# Side-chain replacements in a minibinder against a HicB-like antitoxin

Target, a bacterial HicB-like antitoxin domain protein: MKYVIIIHKDSESDYGVTVPDLPGCFSAGSTLDEAIENTREAIECHLEGLLLDGESVPAPLPVEIHQLNPNYLGGTWSTIHLDFNDENFHYLISTS

Starting minibinder, 87 residues: SLTRREKGRELSKYIKEVLKERGIVTSFILSGINDSASKRVLAEFLEAIKSKAPSPKLKRKIQNYIEEVLKKGAKFSEVIEFLEKLN

Computed backbone of the complex, before any changes:
Amino acid sequence: MKYVIIIHKDSESDYGVTVPDLPGCFSAGSTLDEAIENTREAIECHLEGLLLDGESVPAPLPVEIHQLNPNYLGGTWSTIHLDFNDENFHYLISTS
Amino acid sequence: SLTRREKGRELSKYIKEVLKERGIVTSFILSGINDSASKRVLAEFLEAIKSKAPSPKLKRKIQNYIEEVLKKGAKFSEVIEFLEKLN
């Protein structure tokens, strides 16, 4: 699975990441690598929550739609790849 | 030991409860966010909350705070305090 992400950093802030196709999915990190790994985990948690609630995963929108949002102005666009599925979800839930 | 995922779920659960008490039902998942978070991430978080607010009055209060955050910045802890006092 691939998700578009938008990465922001102000001069004194951590890296902040928003996942436009998953409303409510946010992460941050003190380094870019940390922010990306935190984002991967946030997406996995979000998808697990949708499955637990019996909800469908939203279909991705074209990035051009997201680029109309002024809150994303000045950010860096990227993609993140996940191996998430229902079988992995059950396995992830059983580990602690 | 708690994983990063487990810690993010605990924070998200707290915020969901705070918002539920204010009539806002949400499925937020937050990871790695703290007082060093960018104002853009904080604004996007508040936008998502605003979209779930049940009344125009509540939406307006949240919108006013978003504008303040983008102009002046804010700490994540201050955003949480705003949500805790939102009525």
């Amino acid at each position: 699975m691939k998700y578009v992400i938008i990465i922001h950093k102000d001069s004194e802030s951590d890296y902040g990441v928003t996942v436009p196709d998953l409303p409510g999915c946010f992460s941050a990190g003190s380094t870019l690598d940390e922010a990306i790994e935190n984002t991967r985990e946030a997406i996995e948690c979000h998808l697990e929550g949708l499955l637990l609630d019996g909800e469908s995963v939203p279909a991705p929108l074209p990035v051009e739609i997201h680029q109309l949002n002024p809150n994303y102005l000045g950010g860096t666009w990227s993609t993140i790849h996940l191996d998430f599925n229902d079988e992995n979800f059950h396995y992830l839930i059983s580990t602690s | 030991s708690l994983t990063r995922r487990e810690k993010g779920r605990e924070l998200s659960k707290y915020i969901k409860e705070v918002l539920k008490e204010r009539g806002i039902v949400t499925s937020f998942i937050l990871s790695g966010i703290n007082d060093s978070a960018s104002k853009r991430v904080l604004a996007e978080f508040l936008e998502a909350i605003k979209s779930k607010a049940p009344s125009p009055k509540l939406k307006r209060k949240i919108q006013n705070y978003i504008e303040e955050v983008l102009k002046k910045g804010a700490k994540f802890s201050e955003v949480i305090e705003f949500l805790e006092k939102l009525n």

The site spans a target strand (C25 to A28), the neighboring strands and loops, and a helix carrying N38, A42, C45, H46 and several glutamates. The binder lays its own short strand, residues 29 to 31, alongside target F26. Its first helix meets the target helix, and its second lies across the target strands.

All structures and binding changes described here are computational predictions, not experimental observations. Each candidate is built on the baseline, the best design up to that point, and compared with it.

## S31M

Binder S31 pairs with the backbone of target F26 and A28, hydrogen-bonds to the N38 backbone and rests against N38 and A42. Following S31M, the target is predicted to be bound far better than by the starting design, and this candidate becomes the baseline.

M31 keeps the strand pairing and reaches target S27 and E41 as well as N38 and A42. The longer, nonpolar side chain probably fills space between the target's strand and helix that serine leaves open.

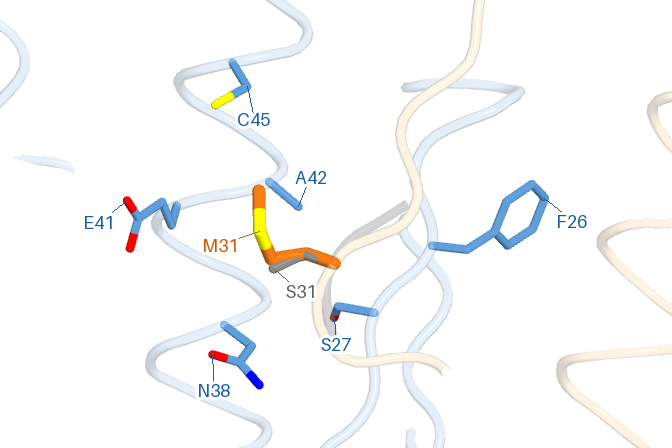
S31M near target F26, N38, E41 and A42, with the old side chain gray, the new one orange and target residues blue. In every panel, a dashed line is a polar contact in that particular model; only those that persist from model to model count as bonds in the text.

## V41W

V41, in the binder's second helix, sits against target G16 and F26. The V41W form grips the target far less tightly in the model and is dropped.

W41 touches only target F26, the binder shifts, and binder I29 loses its backbone bond to target G24. The indole ring seems too large for this spot.

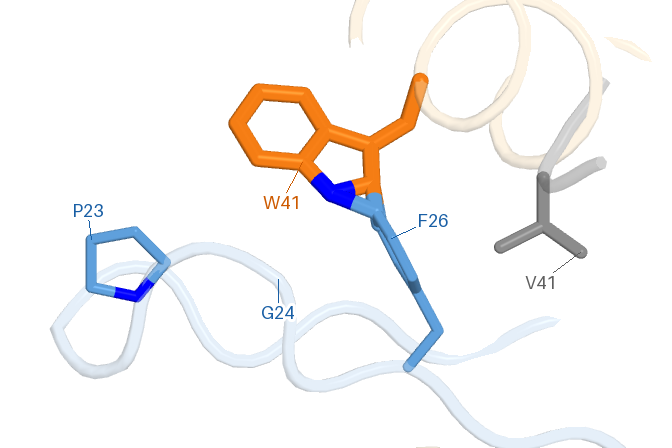
V41W near target P23, G24 and F26, with the old binder laid onto the new pose.

## R9S+R40V

Binder R9 forms a salt bridge with target E48 and touches C45, while binder R40 lies against target H8. The R9S+R40V variant is expected to show weaker binding than the baseline, which stands.

V40 still meets target H8, but S9 has no lasting contact. The lost charge pair is a plausible cause, although the two replacements are not tested separately.

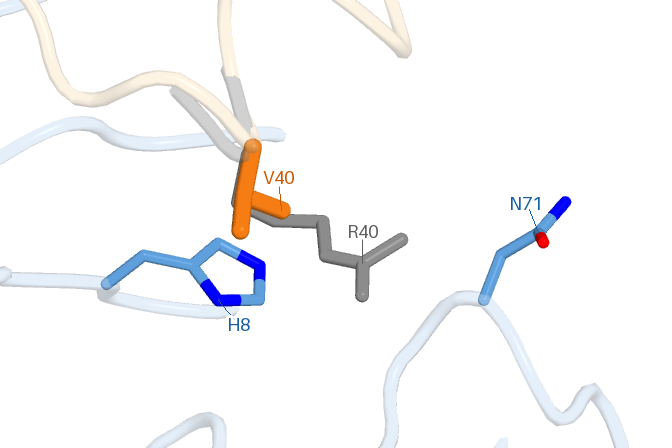
R40V with target H8 and N71.

## L30F+F45D

Binder L30 and F45 both press on the ring of target F26. Following L30F+F45D, predicted binding is far worse than for the baseline, and neither replacement is kept.

F30 finds no stable partner, and D45 only grazes target G24 and F26. The binder moves, and its M31 loses the backbone pairing with target F26. Together the replacements probably break up the nonpolar cover over that ring.

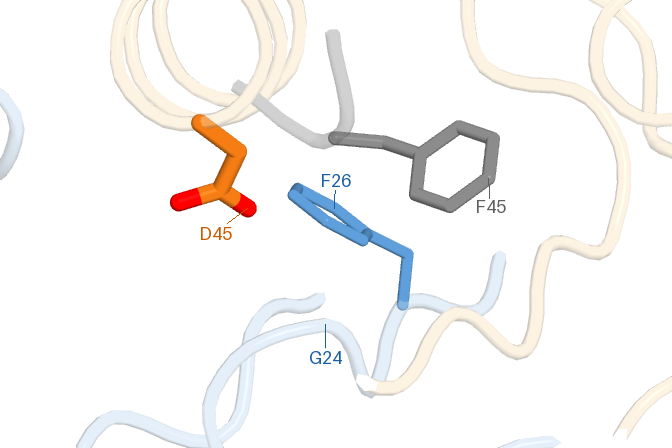
F45D near target G24 and F26, with the old binder superposed on the new pose.

## I33N

I33, in the loop after the binder strand, contacts target F26 and S27. The I33N form is predicted to hold the target far less tightly and is set aside.

N33 makes no persistent contact with the target. A polar amide is likely a poor substitute for a branched hydrocarbon beside an aromatic ring.

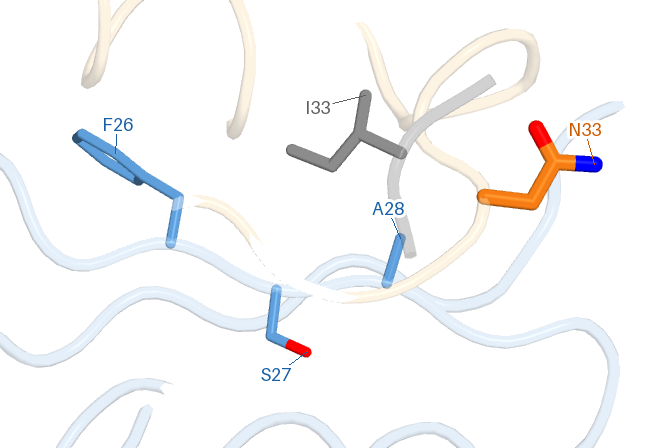
I33N with target F26, S27 and A28.

## I29S

Binder I29 pairs with the backbone of target G24 and F26, and nestles against C25, A42, C45 and H46. The I29S variant is computed to bind far more weakly than the baseline, so isoleucine stays.

S29 retains only the backbone bond to target F26, and the pose changes. In this setting serine appears to give up the packing without gaining anything in its place.

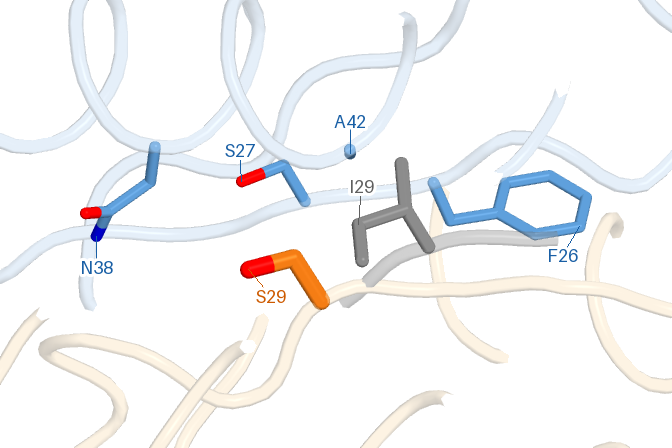
I29S near target F26, S27, N38 and A42, with the old binder overlaid on the new pose.

## V41M

The baseline still has V41 against target G16 and F26. Following V41M, the target is expected to be bound far worse, and valine is retained.

M41 reaches target T18, F26 and Y72, but the binder is displaced and its I29 loses the backbone bond to target G24. As with tryptophan, a larger side chain seems to push the strand out of position, and new contacts elsewhere do not compensate.

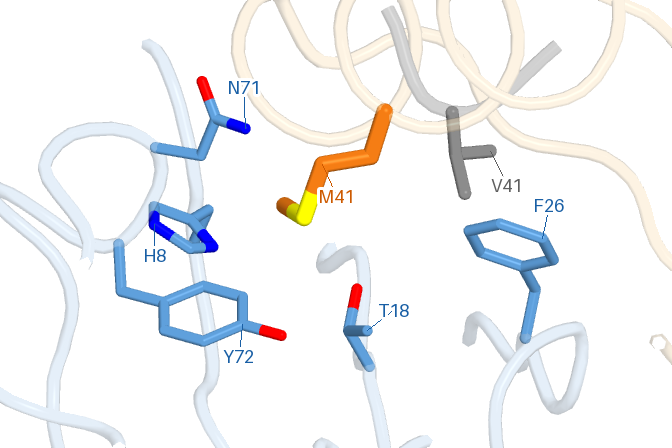
V41M near target T18, F26 and Y72, with the old binder laid onto the new pose.

## E44N

Binder E44 hydrogen-bonds to target H8 and T18 and leans on T18 and Y72. The E44N form grips the target more tightly in the model, making S31M+E44N the baseline.

N44 keeps only the hydrogen bond to target T18. Meanwhile binder R40 gains a hydrogen bond to target N71, and binder F28 meets target F26. The shorter, neutral side chain may let its neighbors settle more favorably.

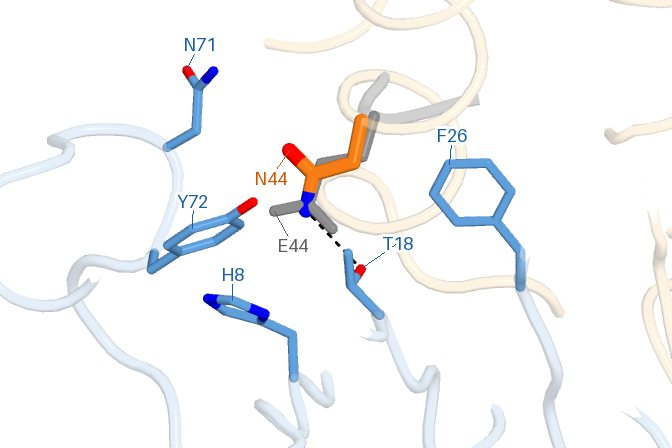
E44N with target H8, T18, N71 and Y72.

## S1E+I33A

The backbone of binder S1 hydrogen-bonds to target E41, and binder I33 covers target F26 and S27. The S1E+I33A variant is predicted to bind far more weakly than the baseline and is discarded.

E1 has no regular contact, and A33 merely brushes target A28. Lost packing at position 33 would agree with the I33N result, though S1E may also contribute.

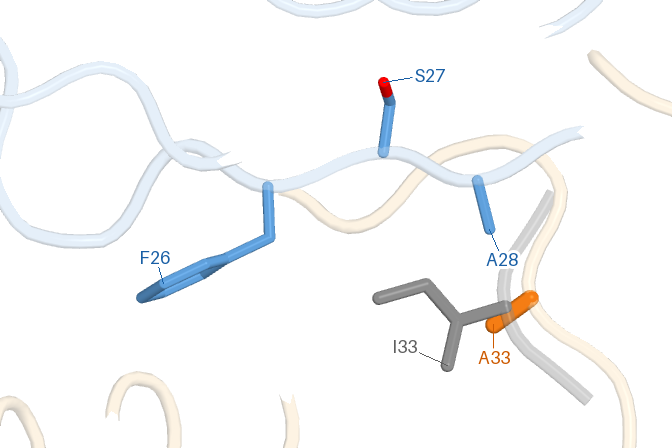
I33A with target F26, S27 and A28.

## I29S on the S31M+E44N baseline

Binder I29 now lies against target A42, C45 and H46, with its backbone still paired to G24 and F26. Following I29S, the target is predicted to be bound about as well as by the baseline, which is unchanged.

This time S29 preserves the strand pairing and hydrogen-bonds to target H46, while binder M31 picks up target C45. These gains may offset the lost packing. Only E44N separates this candidate from the earlier I29S, and the contacts do not show why it makes serine acceptable.

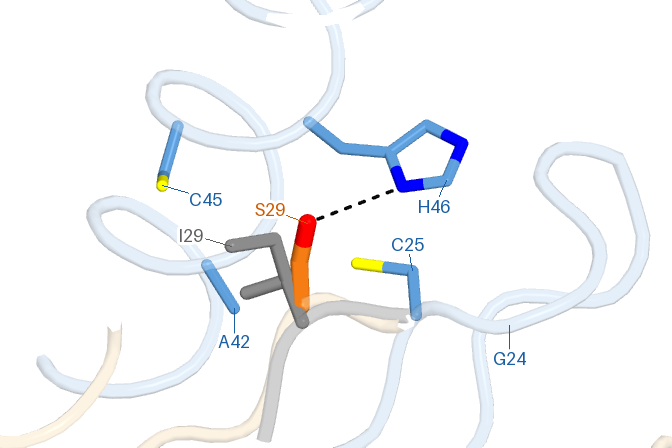
I29S with target G24, A42, C45 and H46.

## L30N

L30, in the middle of the binder strand, rests on target F26. The L30N form has a far looser predicted grip on the target and is not carried forward.

N30 hardly reaches the ring, and binder S1 and R4 lose polar links to the target helix. With binder F45 left intact, this result suggests that the fit of leucine matters in its own right.

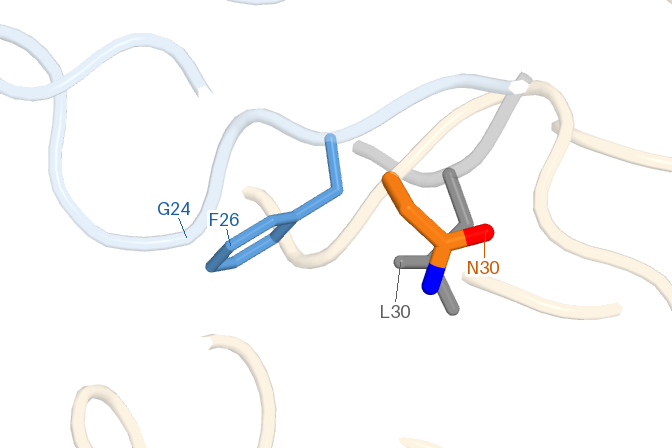
L30N with target G24 and F26.

## F28I+I29S

Binder F28 touches target G24 and F26, and the side chain of binder I29 meets target A42, C45 and H46. The F28I+I29S variant is expected to show stronger binding than the baseline, and both replacements are adopted.

S29 again hydrogen-bonds to target H46, I28 only skims target G24 and H46, and binder N44 now touches target F26. Since I29S alone makes little difference on this baseline, the gain points to F28I, at least alongside serine. The sparse contacts of I28 do not explain it.

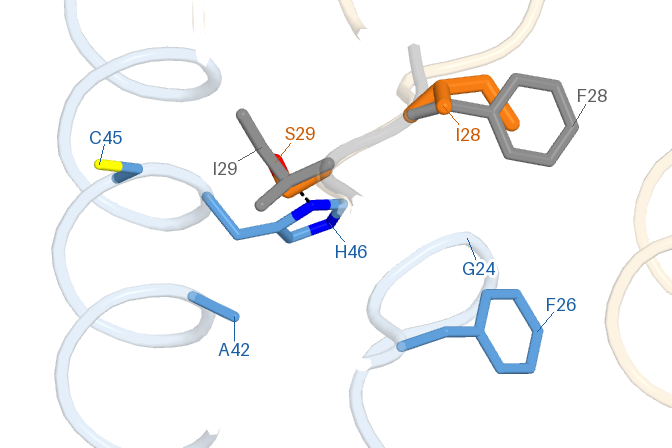
F28I+I29S with target G24, F26, A42, C45 and H46.

## R5K+I28K

Binder R5 forms a salt bridge with target E44 and lies against C45, while binder I28 has only glancing contact with target G24 and H46. Following R5K+I28K, modelled binding is far worse, so the baseline stands.

K5 touches target E41 but makes no salt bridge, and K28 remains peripheral. Lysine keeps arginine's charge yet may lack the reach and geometry to engage target E44. A cost from I28K cannot be excluded.

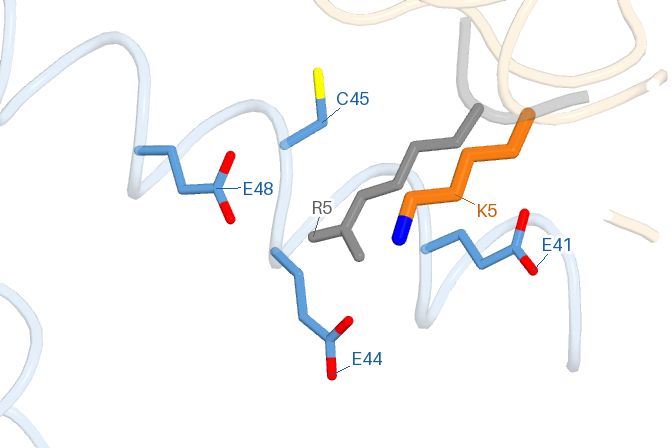
R5K with target E41, E44, C45 and E48.

## S29T+A48Y

Binder S29 hydrogen-bonds to target H46, and binder A48, in the second helix, touches target F26. The S29T+A48Y form is predicted to grip the target more tightly and becomes the baseline.

T29 keeps the hydrogen bond and strand pairing while adding contact with target A42. Y48 spreads across target P23, G24 and F26. Threonine's extra methyl group and tyrosine's broad ring could each improve packing, and their shares cannot be separated.

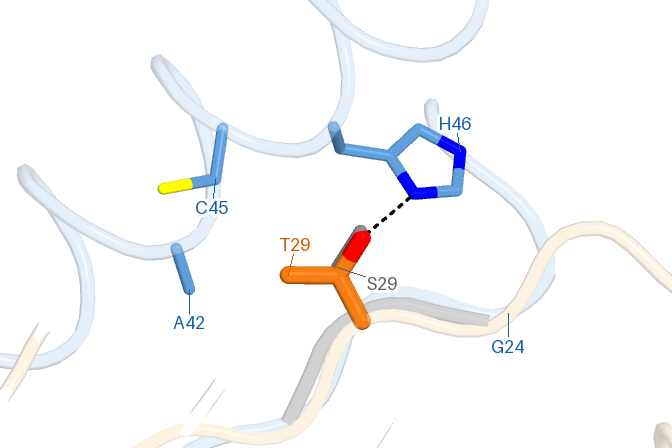
S29T with target G24, A42, C45 and H46.

## I28Y+G32F

Both binder positions make only faint contact, I28 with target G24 and H46, and G32 with target D14, A28 and N38. The I28Y+G32F variant is computed to bind far more weakly than the baseline and is dropped.

Y28 meets target G24 and F32 meets target N38. However, binder R4 loses its hydrogen bond to target N38, and binder R5 trades target E44 and C45 for E41. The added bulk may disturb the seating of the first helix.

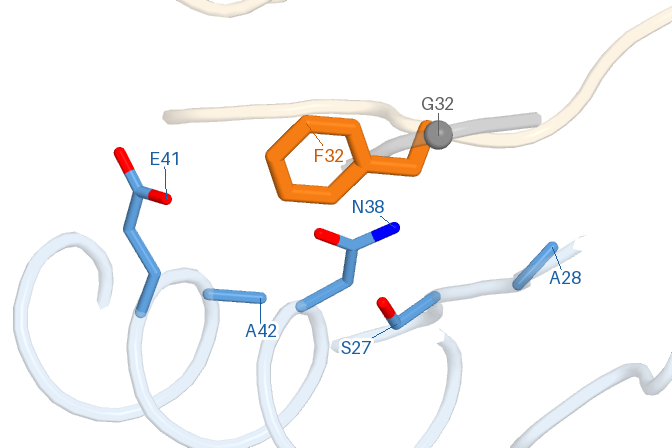
G32F with target A28, N38, E41 and A42.

## L2K

L2, near the binder's N terminus, has no consistent contact with the target. Following L2K, the target is expected to be bound about as well as by the baseline, and leucine stays.

K2 is likewise unengaged, which probably explains why the added charge matters little.

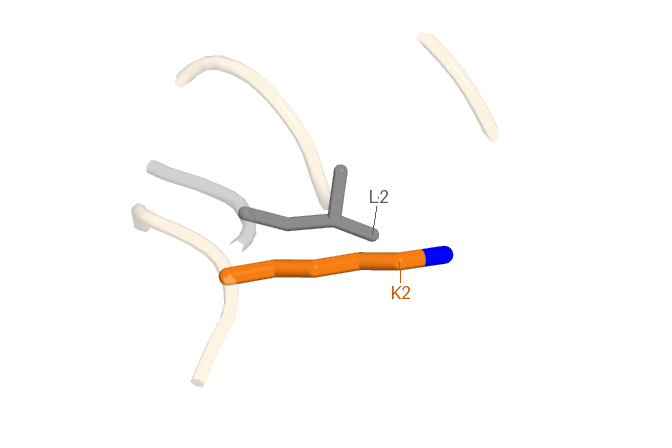
L2K, with no target residue close enough to be drawn.

## T29M+R40S

Binder T29 touches target A42 and hydrogen-bonds to H46, while binder R40 lies along target H8 and N71. The T29M+R40S form grips the target about as tightly in the model and is not adopted.

M29 keeps the strand pairing and exchanges the side-chain hydrogen bond for contact with target C45. S40 still touches target H8, and binder E47 takes up target N71. Each replacement may be harmless, or their effects may cancel.

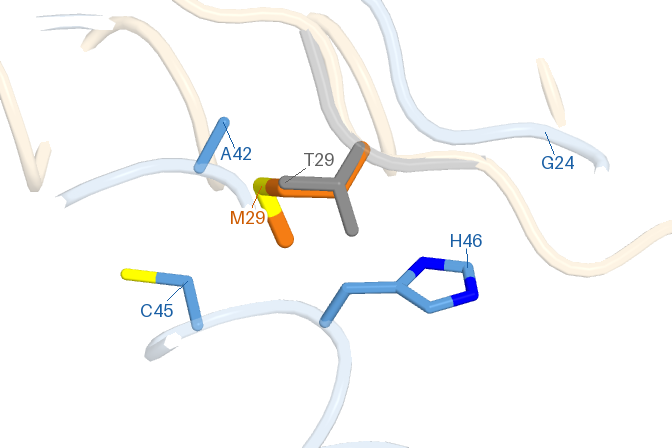
T29M with target G24, A42, C45 and H46.

## R4K

R4, in the binder's first helix, hydrogen-bonds to target N38. The R4K variant is predicted to show binding on par with the baseline, so arginine remains.

K4 forms a salt bridge with target E34 instead, and binder R5 gains one with target E41. One set of polar contacts appears to substitute for another.

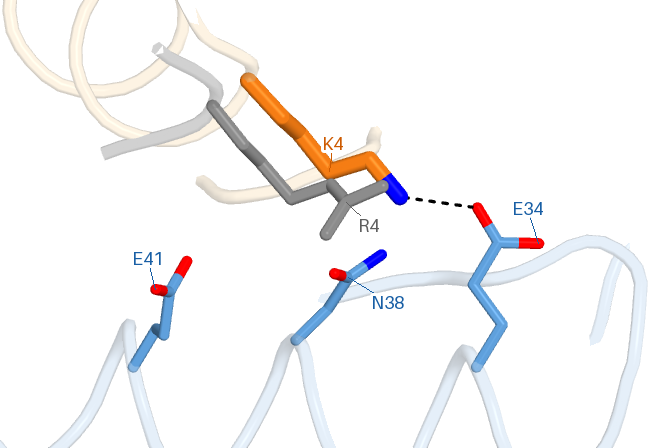
R4K with target E34, N38 and E41.

## F28I+I29T+S31M+E44N+A48Y

The best design overall is the baseline reached with S29T+A48Y. It carries these five replacements and is predicted to bind far better than the starting design, with a confidently modelled interface.

Final sequence: SLTRREKGRELSKYIKEVLKERGIVTSITLMGINDSASKRVLANFLEYIKSKAPSPKLKRKIQNYIEEVLKKGAKFSEVIEFLEKLN

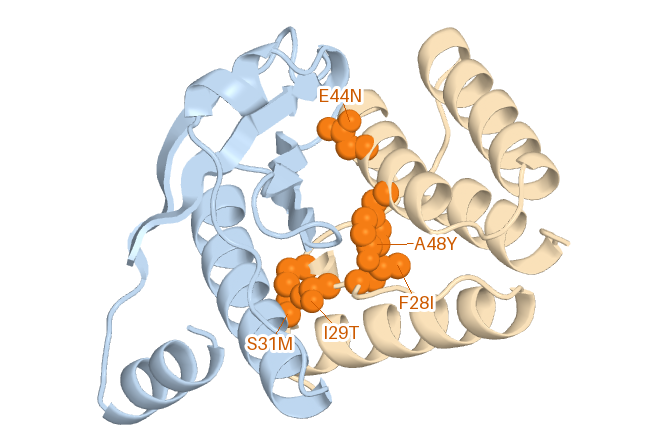
The final complex, with the target pale blue, the binder pale orange and side chains that differ from the start as orange spheres.

## What the target wants from a binder

The predictions favor a binder strand whose positions 29 and 31 pair with the backbone of target G24, F26 and A28. Methionine at 31, reaching toward the target helix, gives the clearest single gain. Position 29 can either pack against that helix or offer a hydroxyl to target H46. Threonine does both, whereas tolerance of serine depends on the rest of the binder.

They also favor a nonpolar shell around target F26, built from binder L30, I33, V41, F45 and Y48, though the evidence for 45 and 48 comes only from paired replacements. Compact valine suits 41, asparagine is preferred to glutamate at 44, and isoleucine is preferred to phenylalanine at 28 when serine follows it. In the best design, binder R5 and R9 pair with target E44 and E48, while binder positions 2 and 4 accept lysine.

The predictions argue against asparagine at binder position 30 or 33 and against larger side chains at 41. Paired replacements that remove binder R5 or R9, put aspartate at 45, shrink 33 to alanine or place aromatic rings at both 28 and 32 also weaken predicted binding.